# Mutating a nanobody against an excisionase family protein

The nanobody covers a largely helical surface on its target, an excisionase family DNA binding protein from Acidobacteriaceae. This surface joins a middle stretch of the chain to its C-terminal end, mixing aromatic and aliphatic side chains with arginines.

Target sequence: MEKKSAGSVRSRTNRPVHLEPLYDSHEVAAQYRISEKSLHRWARMGMIPAVKCGRLWRFRKSAIDRWMNSRIAS

Starting nanobody: QVQLQESGGGLVQPGGSLRLSCAASGSISSILIPGWYRQAPGKQRELVAAILRNGYIKYADSVKGRFTISRDNAKNTVYLQMNSLKPEDTAVYYCTALDEDDLKEYWGQGTQVTVSS

The two are predicted to dock like this:
């Protein structure tokens, strides 16, 4: 009798790059020409994907790029 | 209060060109993403083009290579150059802007573009 485990998990290539950079608010502001004041306001209001680390905001590059593209298609 | 005003629509023959303009006025602090949408009779409104402040541009596939969006920040104006027009481009064209302050979309009243032989 052969026993086969049916738990095949597909590997996906959408995982983040191993060393994906985290932007600070200055870097996001520079890349998209957005004021840091606006970014901080949006982050506080939960309107943009952001993580608060102490007093600083951090932004995953892929999440910010996707968020910006979603504002175009809305 | 943000106000958007389109101009430059009209009647043109197939293969012709038109240039649309959209002037933003009122108490807008900054336009994050200006864009153009269109709606043909009986169809849903669709994105035509949008341009980010850093210069990235998105076009609908149906207009790539024929239409060009640009912005003039000093005049608070966005343009749509439409070349090689086809009857399928017939629609009301709306200017839009995403306001940096409140992240709300604002819309103009629209300008009619008709491409007919």
């Amino acid at each position: 009798m052969e026993k086969k485990s049916a738990g095949s998990v597909r590997s996906r290539t959408n995982r983040p790059v191993h060393l994906e950079p985290l932007y600070d608010s200055h870097e996001v502001a520079a890349q998209y020409r957005i004021s840091e004041k606006s970014l901080h306001r949006w982050a506080r209001m939960g309107m943009i994907p952001a993580v608060k680390c102490g007093r600083l905001w951090r932004f995953r590059k892929s999440a910010i790029d996707r968020w910006m593209n979603s504002r175009i298609a809305s | 209060q943000v106000q958007l005003q389109e101009s430059g629509g009209g009647l043109v023959q197939p293969g012709g060109s038109l240039r649309l303009s959209c002037a933003a006025s009122g108490s807008i602090s900054s336009i994050l993403i200006p864009g153009w949408y269109r709606q043909a009779p009986g169809k849903q409104r669709e994105l035509v083009a949008a341009i980010l402040r850093n210069g990235y541009i998105k076009y609908a596939d149906s207009v790539k290579g024929r239409f060009t969006i640009s912005r003039d920040n000093a005049k608070n104006t966005v343009y749509l150059q439409m070349n090689s027009l086809k009857p399928e481009d017939t629609a009301v064209y709306y200017c839009t802007a995403l306001d940096e302050d409140d992240l709300k979309e604002y819309w103009g009243q629209g300008t009619q573009v008709t491409v007919s032989s």

No experiments stand behind this account: structures and binding effects alike are computed. Numbering is sequential along each chain, without an antibody scheme. Mutations are always in the nanobody, and each variant is compared with the baseline, the best design so far.

## 1. Leu32→Ile

Is predicted binding gained or reduced with Leu32→Ile, at a CDR1 residue resting against the target's Ile34 and Trp42?

Greatly reduced. No reliable bound structure emerges. Isoleucine is just as hydrophobic but branches nearer the backbone, so shape probably matters here.

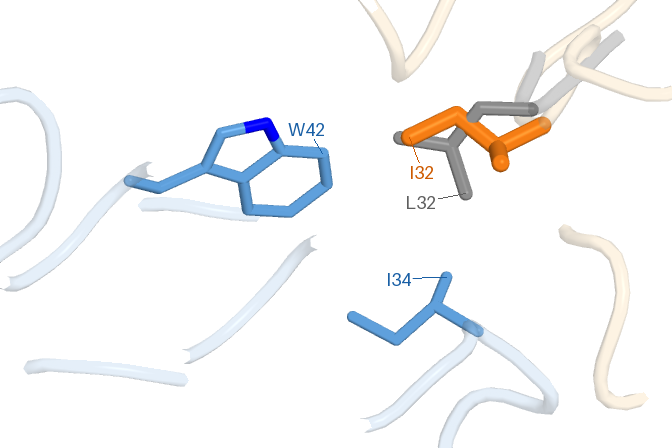
Leu32→Ile beside target Ile34 and Trp42, with the old side chain gray, the new one orange and target residues blue. Only one of the repeated predictions is pictured each time, with dashes for its possible hydrogen bonds; only those that persist from model to model count as bonds in the text.

## 2. Leu103→Thr

In CDR3, Leu103 lies against the target's Trp42, Met47 and Trp67, and its backbone hydrogen-bonds to Arg71. Would the Leu103→Thr variant be preferred over the baseline?

No, the baseline is predicted to bind far better. The variant's position on the target is uncertain. Threonine is probably too short and polar for this greasy patch.

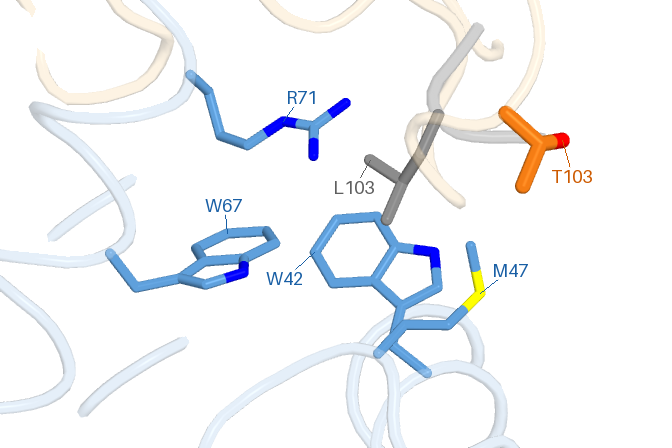
Leu103→Thr, laid onto the baseline pose, with target Trp42, Met47, Trp67 and Arg71.

## 3. Arg53→Ile

Arg53 in CDR2 leans on the target's Arg33 and hydrogen-bonds to its backbone. True or false: Arg53→Ile would outperform the baseline.

False, it is expected to underperform badly. No convincing complex forms in the model. A branched, nonpolar side chain may suit this polar loop poorly.

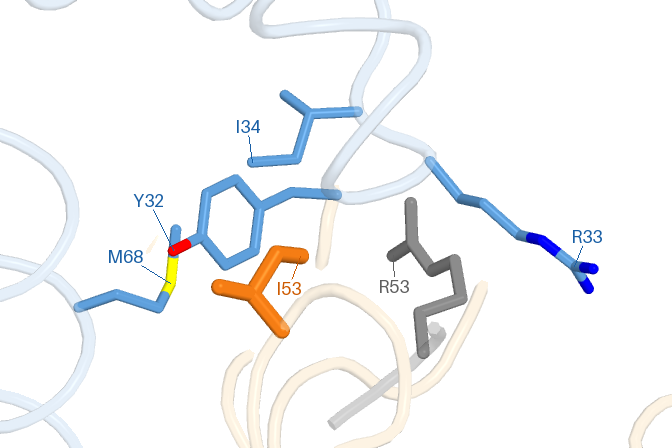
Arg53→Ile, laid onto the baseline pose, with target Tyr32, Arg33, Ile34 and Met68.

## 4. Leu103→Tyr

Is Leu103→Tyr, replacing the leucine that meets the target's Trp42, Met47 and Trp67, better, worse or the same for predicted binding?

Much worse. The nanobody cannot be placed reliably. Aromatic neighbours can welcome another ring, but tyrosine is probably too bulky for this space.

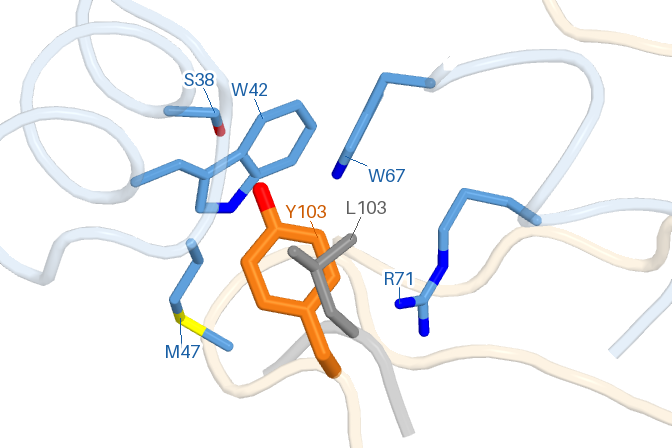
Leu103→Tyr, laid onto the baseline pose, with target Ser38, Trp42, Met47, Trp67 and Arg71.

## 5. Asn54→Leu

Asn54 in CDR2 touches the target's Tyr32 and hydrogen-bonds to the backbone of Gln31. Does Asn54→Leu raise or lower predicted binding?

It lowers it sharply, leaving no dependable binding geometry. Leucine is similar in size but lacks the amide, which likely helps secure this loop.

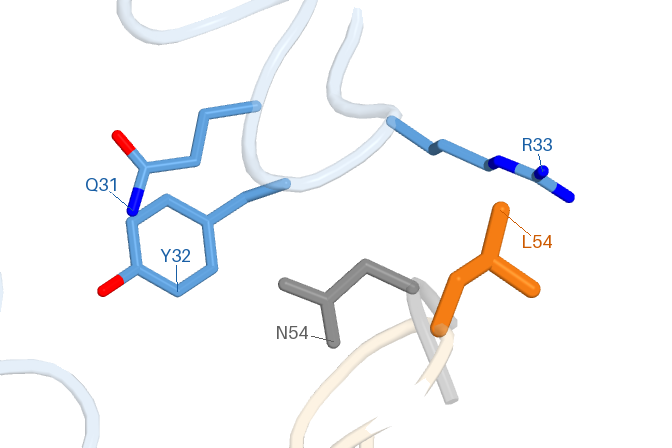
Asn54→Leu, laid onto the baseline pose, with target Gln31, Tyr32 and Arg33.

## 6. Asp102→Leu

Asp102 in CDR3 only grazes the target's Met47. Would the Asp102→Leu variant be preferred for engaging the target?

No, the predictions strongly favor the baseline, and the variant has no trustworthy pose. So faint a contact does not explain this; the aspartate may help shape CDR3.

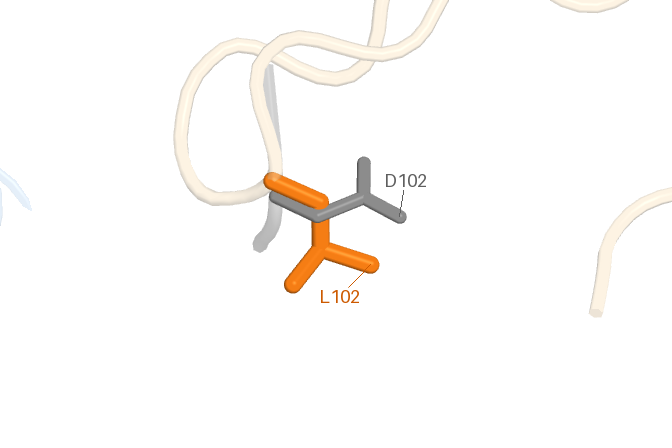
Asp102→Leu, laid onto the baseline pose, with no target residue close enough to draw.

## 7. Glu105→Lys

True or false: Glu105→Lys, at a CDR3 residue that just brushes the target's Arg71 and Ser74, would outperform the baseline.

True, it is predicted to bind better, and it becomes the baseline. Lys105 hydrogen-bonds to the backbone of target Ser74, although the nanobody's Leu103 loses its backbone bond to Arg71. Ser74 ends the modelled chain, so a positive charge may suit the terminal carboxylate.

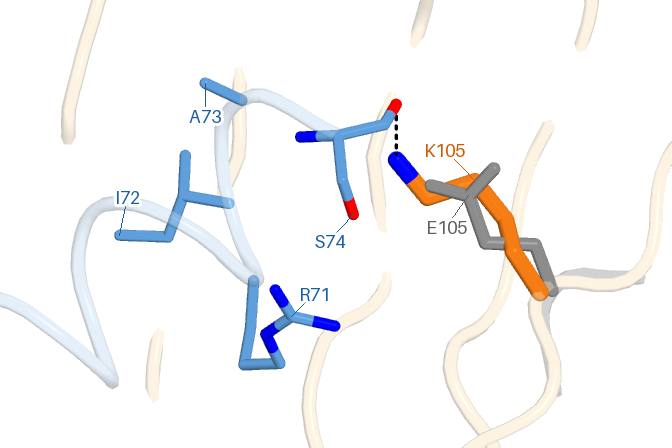
Glu105→Lys with target Arg71, Ile72, Ala73 and Ser74.

## 8. Tyr56→Glu

Tyr56 in CDR2 rests on the target's Ile72. Is Tyr56→Glu better, worse or the same in the prediction?

Worse. Glu56 finds no lasting contact, and its neighbours shift. The nanobody gains contacts from Ile33 to target Met68, Ala50 to Ile72 and Arg53 to the Tyr32 backbone, but loses those from Leu52 to Tyr32 and Asn54 to the Gln31 backbone. A negative charge beside hydrophobic Ile72 may unsettle CDR2.

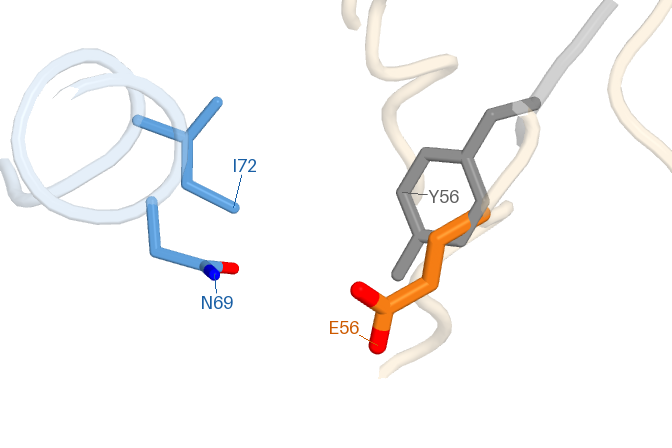
Tyr56→Glu with target Asn69 and Ile72.

## 9. Leu103→Ile

Is modelled binding gained or reduced when Leu103→Ile alters the side chain facing the target's Trp42, Met47 and Trp67?

Reduced. Ile103 reaches the same partners, so the contacts alone do not explain the loss. Its different branching may fit them less snugly.

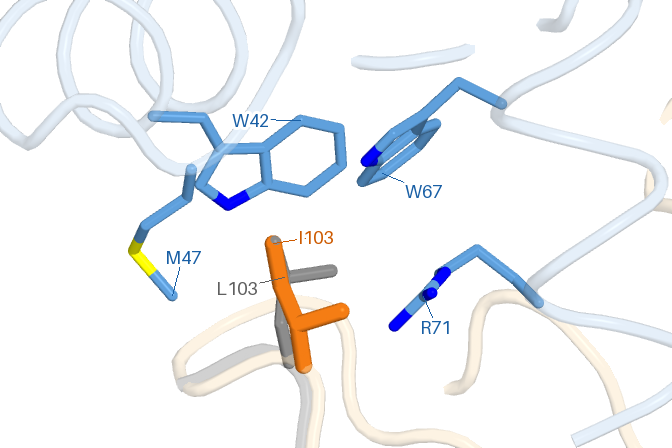
Leu103→Ile with target Trp42, Met47, Trp67 and Arg71.

## 10. Leu103→Gly

Would Leu103→Gly, which removes the side chain from that same patch of tryptophans and methionine, be preferred over the baseline?

No, the baseline is expected to bind much better. The variant has no well-defined place on the target. Glycine presumably leaves the patch uncovered and loosens the loop.

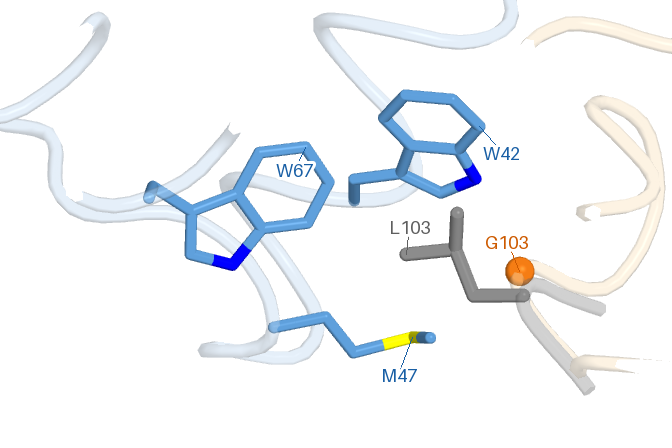
Leu103→Gly with target Trp42, Met47 and Trp67.

## 11. Asp99→Leu

Asp99 in CDR3 has no persistent contact with the target. True or false: Asp99→Leu would outperform the baseline.

True, predicted binding improves, and Leu99 is carried forward with Lys105. The leucine makes no lasting target contact either, so the interface offers no explanation. It may steady the loop from within.

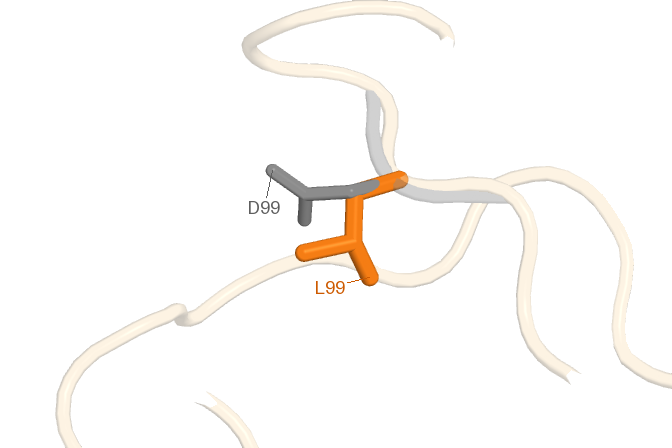
Asp99→Leu, with no target residue close enough to draw.

## 12. Pro34→Ser

Pro34 in CDR1 makes no regular contact with the target. Is Pro34→Ser better, worse or the same for computed binding?

Better, and it joins the baseline. Ser34 also stays clear, but the nanobody's Leu32 now reaches target Met68, Asn54 reaches Arg33 and Glu100 reaches Ile34, while Glu100 loses its backbone bond to Trp42. Removing proline's rigid ring may let the loops settle more closely.

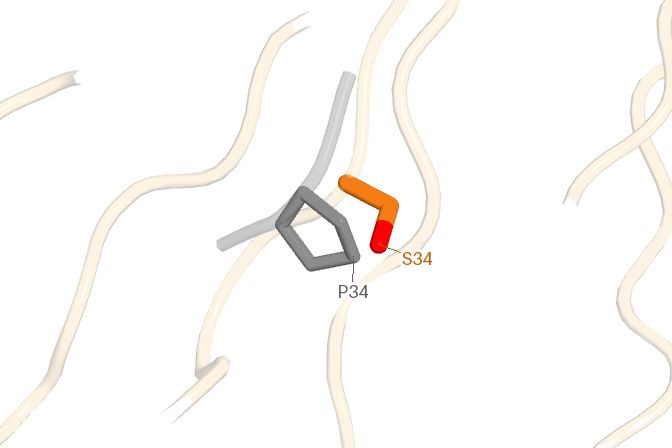
Pro34→Ser, with no target residue close enough to draw.

## 13. Leu32→Gly

Leu32 now sits against the target's Ile34 and Met68. Is predicted binding gained or reduced with Leu32→Gly?

Severely reduced, with no credible bound arrangement. Taken with the isoleucine result, this suggests that the site needs both leucine's bulk and its shape.

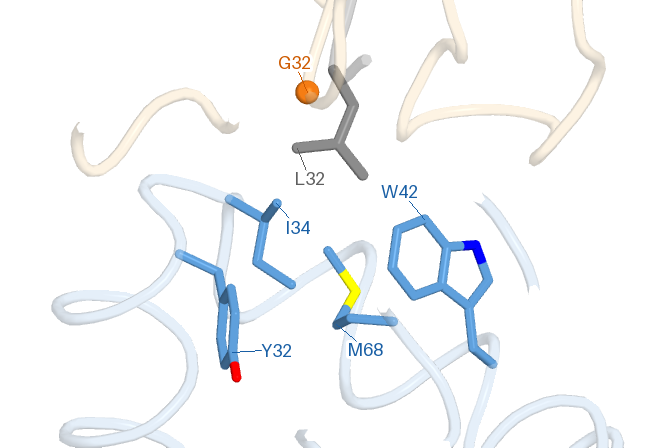
Leu32→Gly with target Tyr32, Ile34, Trp42 and Met68.

## 14. Asn54→Leu

On the present baseline, Asn54 bonds to the target's Gln31 backbone and touches Tyr32 and Arg33. Would the Asn54→Leu variant be preferred in this setting?

No, the baseline is predicted to bind better, by a smaller margin than before. Leu54 still touches Tyr32 and Arg33, but the hydrogen bond disappears. The nanobody's Leu32 also loses target Met68, and Leu52 loses Tyr32, suggesting that the amide helps align its surroundings.

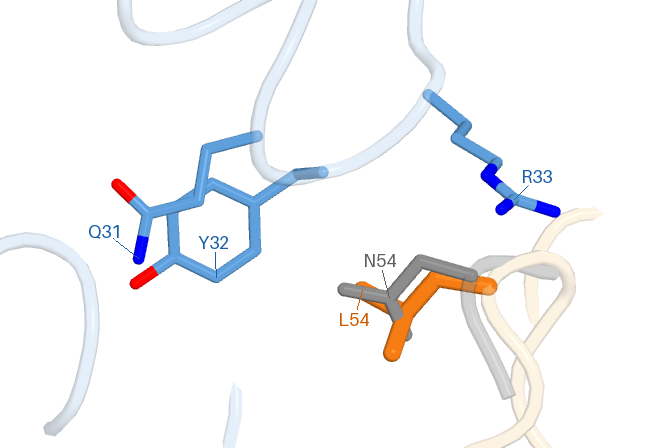
Asn54→Leu with target Gln31, Tyr32 and Arg33.

## 15. Tyr56→Phe

True or false: Tyr56→Phe, which takes the hydroxyl off the ring lying on the target's Ile72, would outperform the baseline.

False, the two roughly tie in the prediction, and tyrosine stays. Phe56 keeps the Ile72 contact, so the hydroxyl seems to add little.

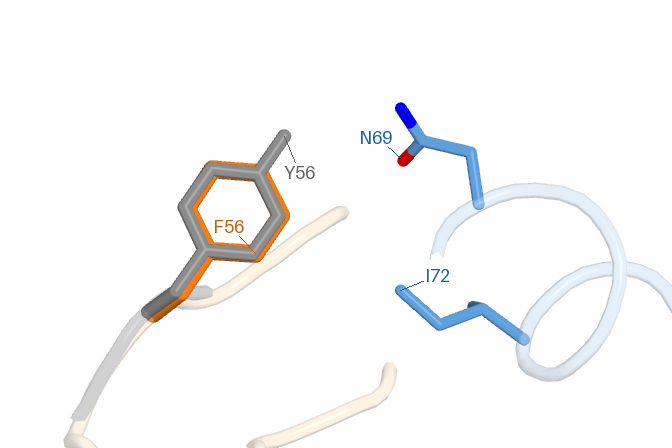
Tyr56→Phe with target Asn69 and Ile72.

## 16. Tyr56→Ser

Is Tyr56→Ser, which removes the whole ring from the target's Ile72, better, worse or the same for expected binding?

About the same, so the baseline stands. Ser56 has no stable target contact, yet little changes. The ring appears dispensable, which points to charge as glutamate's likely problem.

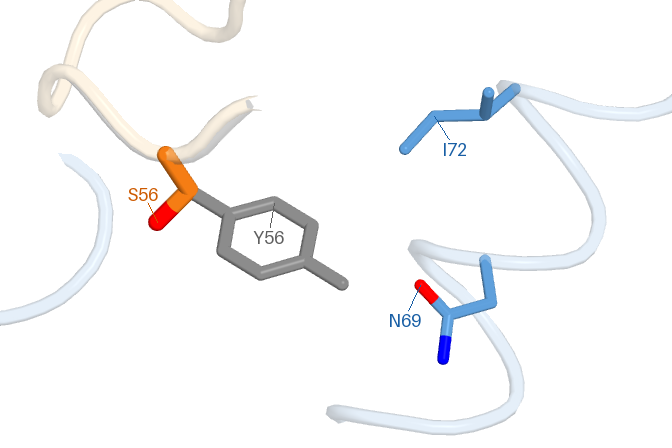
Tyr56→Ser with target Asn69 and Ile72.

## 17. Arg53→Tyr

Arg53 lies along the target's Arg33, with hydrogen bonds involving both residues' backbones. Is predicted binding gained or reduced with Arg53→Tyr?

Greatly reduced. Tyr53 still touches Arg33 but loses the hydrogen bonds. The nanobody's Leu32 loses target Ile34 and Tyr37 loses its bond to the Ser74 backbone, though Glu100 regains its bond to Trp42. The stiff ring probably pushes the backbones out of register.

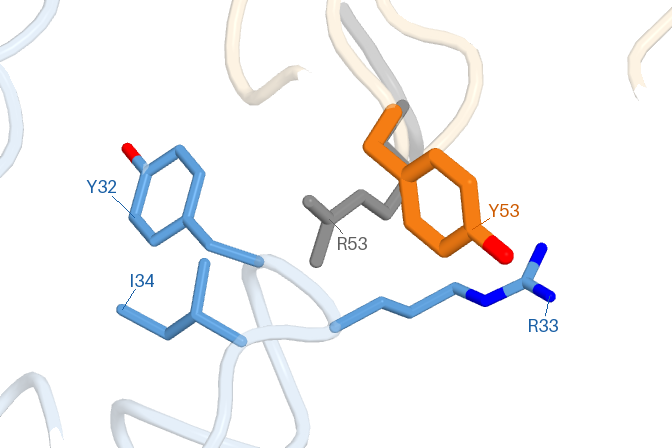
Arg53→Tyr with target Tyr32, Arg33 and Ile34.

## 18. Arg53→Gln

Would Arg53→Gln, replacing the arginine that rests on and hydrogen-bonds to the target's Arg33, be preferred over the baseline?

No, the baseline is predicted to bind better, though glutamine costs less than tyrosine. Gln53 preserves the Arg33 interactions and the nanobody's Glu100 regains its Trp42 bond, but Leu32 again loses target Ile34. A flexible polar chain seems a partial substitute, with arginine's length or charge adding something more.

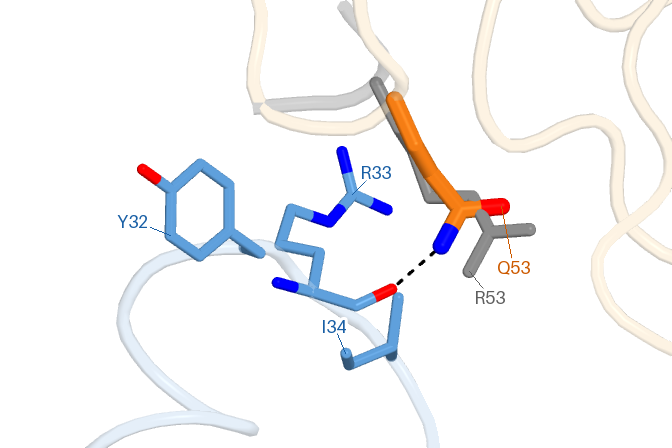
Arg53→Gln with target Tyr32, Arg33 and Ile34.

## What the target wants

The best design carries Pro34→Ser/Asp99→Leu/Glu105→Lys. It is predicted to bind far better than the starting nanobody, and its interface is modelled with confidence.

Final nanobody: QVQLQESGGGLVQPGGSLRLSCAASGSISSILISGWYRQAPGKQRELVAAILRNGYIKYADSVKGRFTISRDNAKNTVYLQMNSLKPEDTAVYYCTALLEDDLKKYWGQGTQVTVSS

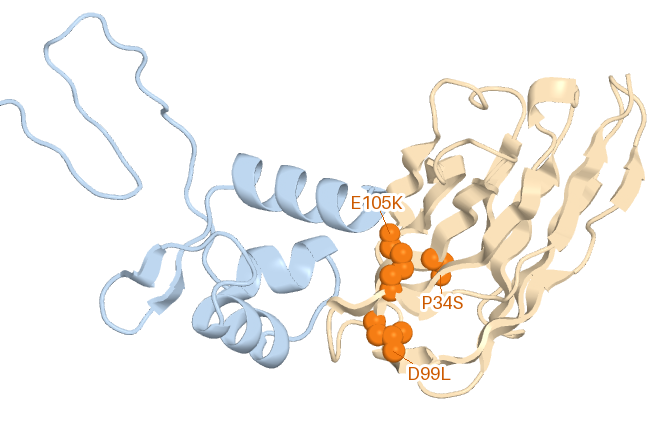
The final complex, with the target pale blue, the nanobody pale orange and side chains that differ from the start as orange spheres.

The predictions favor leucine at two hydrophobic anchors: nanobody position 103, against the target's Trp42, Met47 and Trp67, and position 32, against Ile34 and Met68. Every replacement tried there does worse, even isoleucine.

Along target residues Gln31 to Arg33, they favor polar side chains and backbone hydrogen bonding, best supplied by the nanobody's Arg53 and Asn54. Near the target's Ser74, lysine at 105 is preferred to glutamate. Away from direct contact, Ser34 and Leu99 help, probably through loop shape.

The nanobody's Ile33, Tyr37, Leu47 and Leu52 gather around target Ile72, Glu100 bonds to Ser35 and Ser38, and Asp101 bonds to Arg41, but none of these positions is tested by mutation.

Position 56 accepts tyrosine, phenylalanine or serine. The predictions argue against glutamate there, against resizing or rebranching the leucine anchors, against hydrophobic replacements at 53 and 54, and against leucine in place of Asp102, however little that residue touches the target.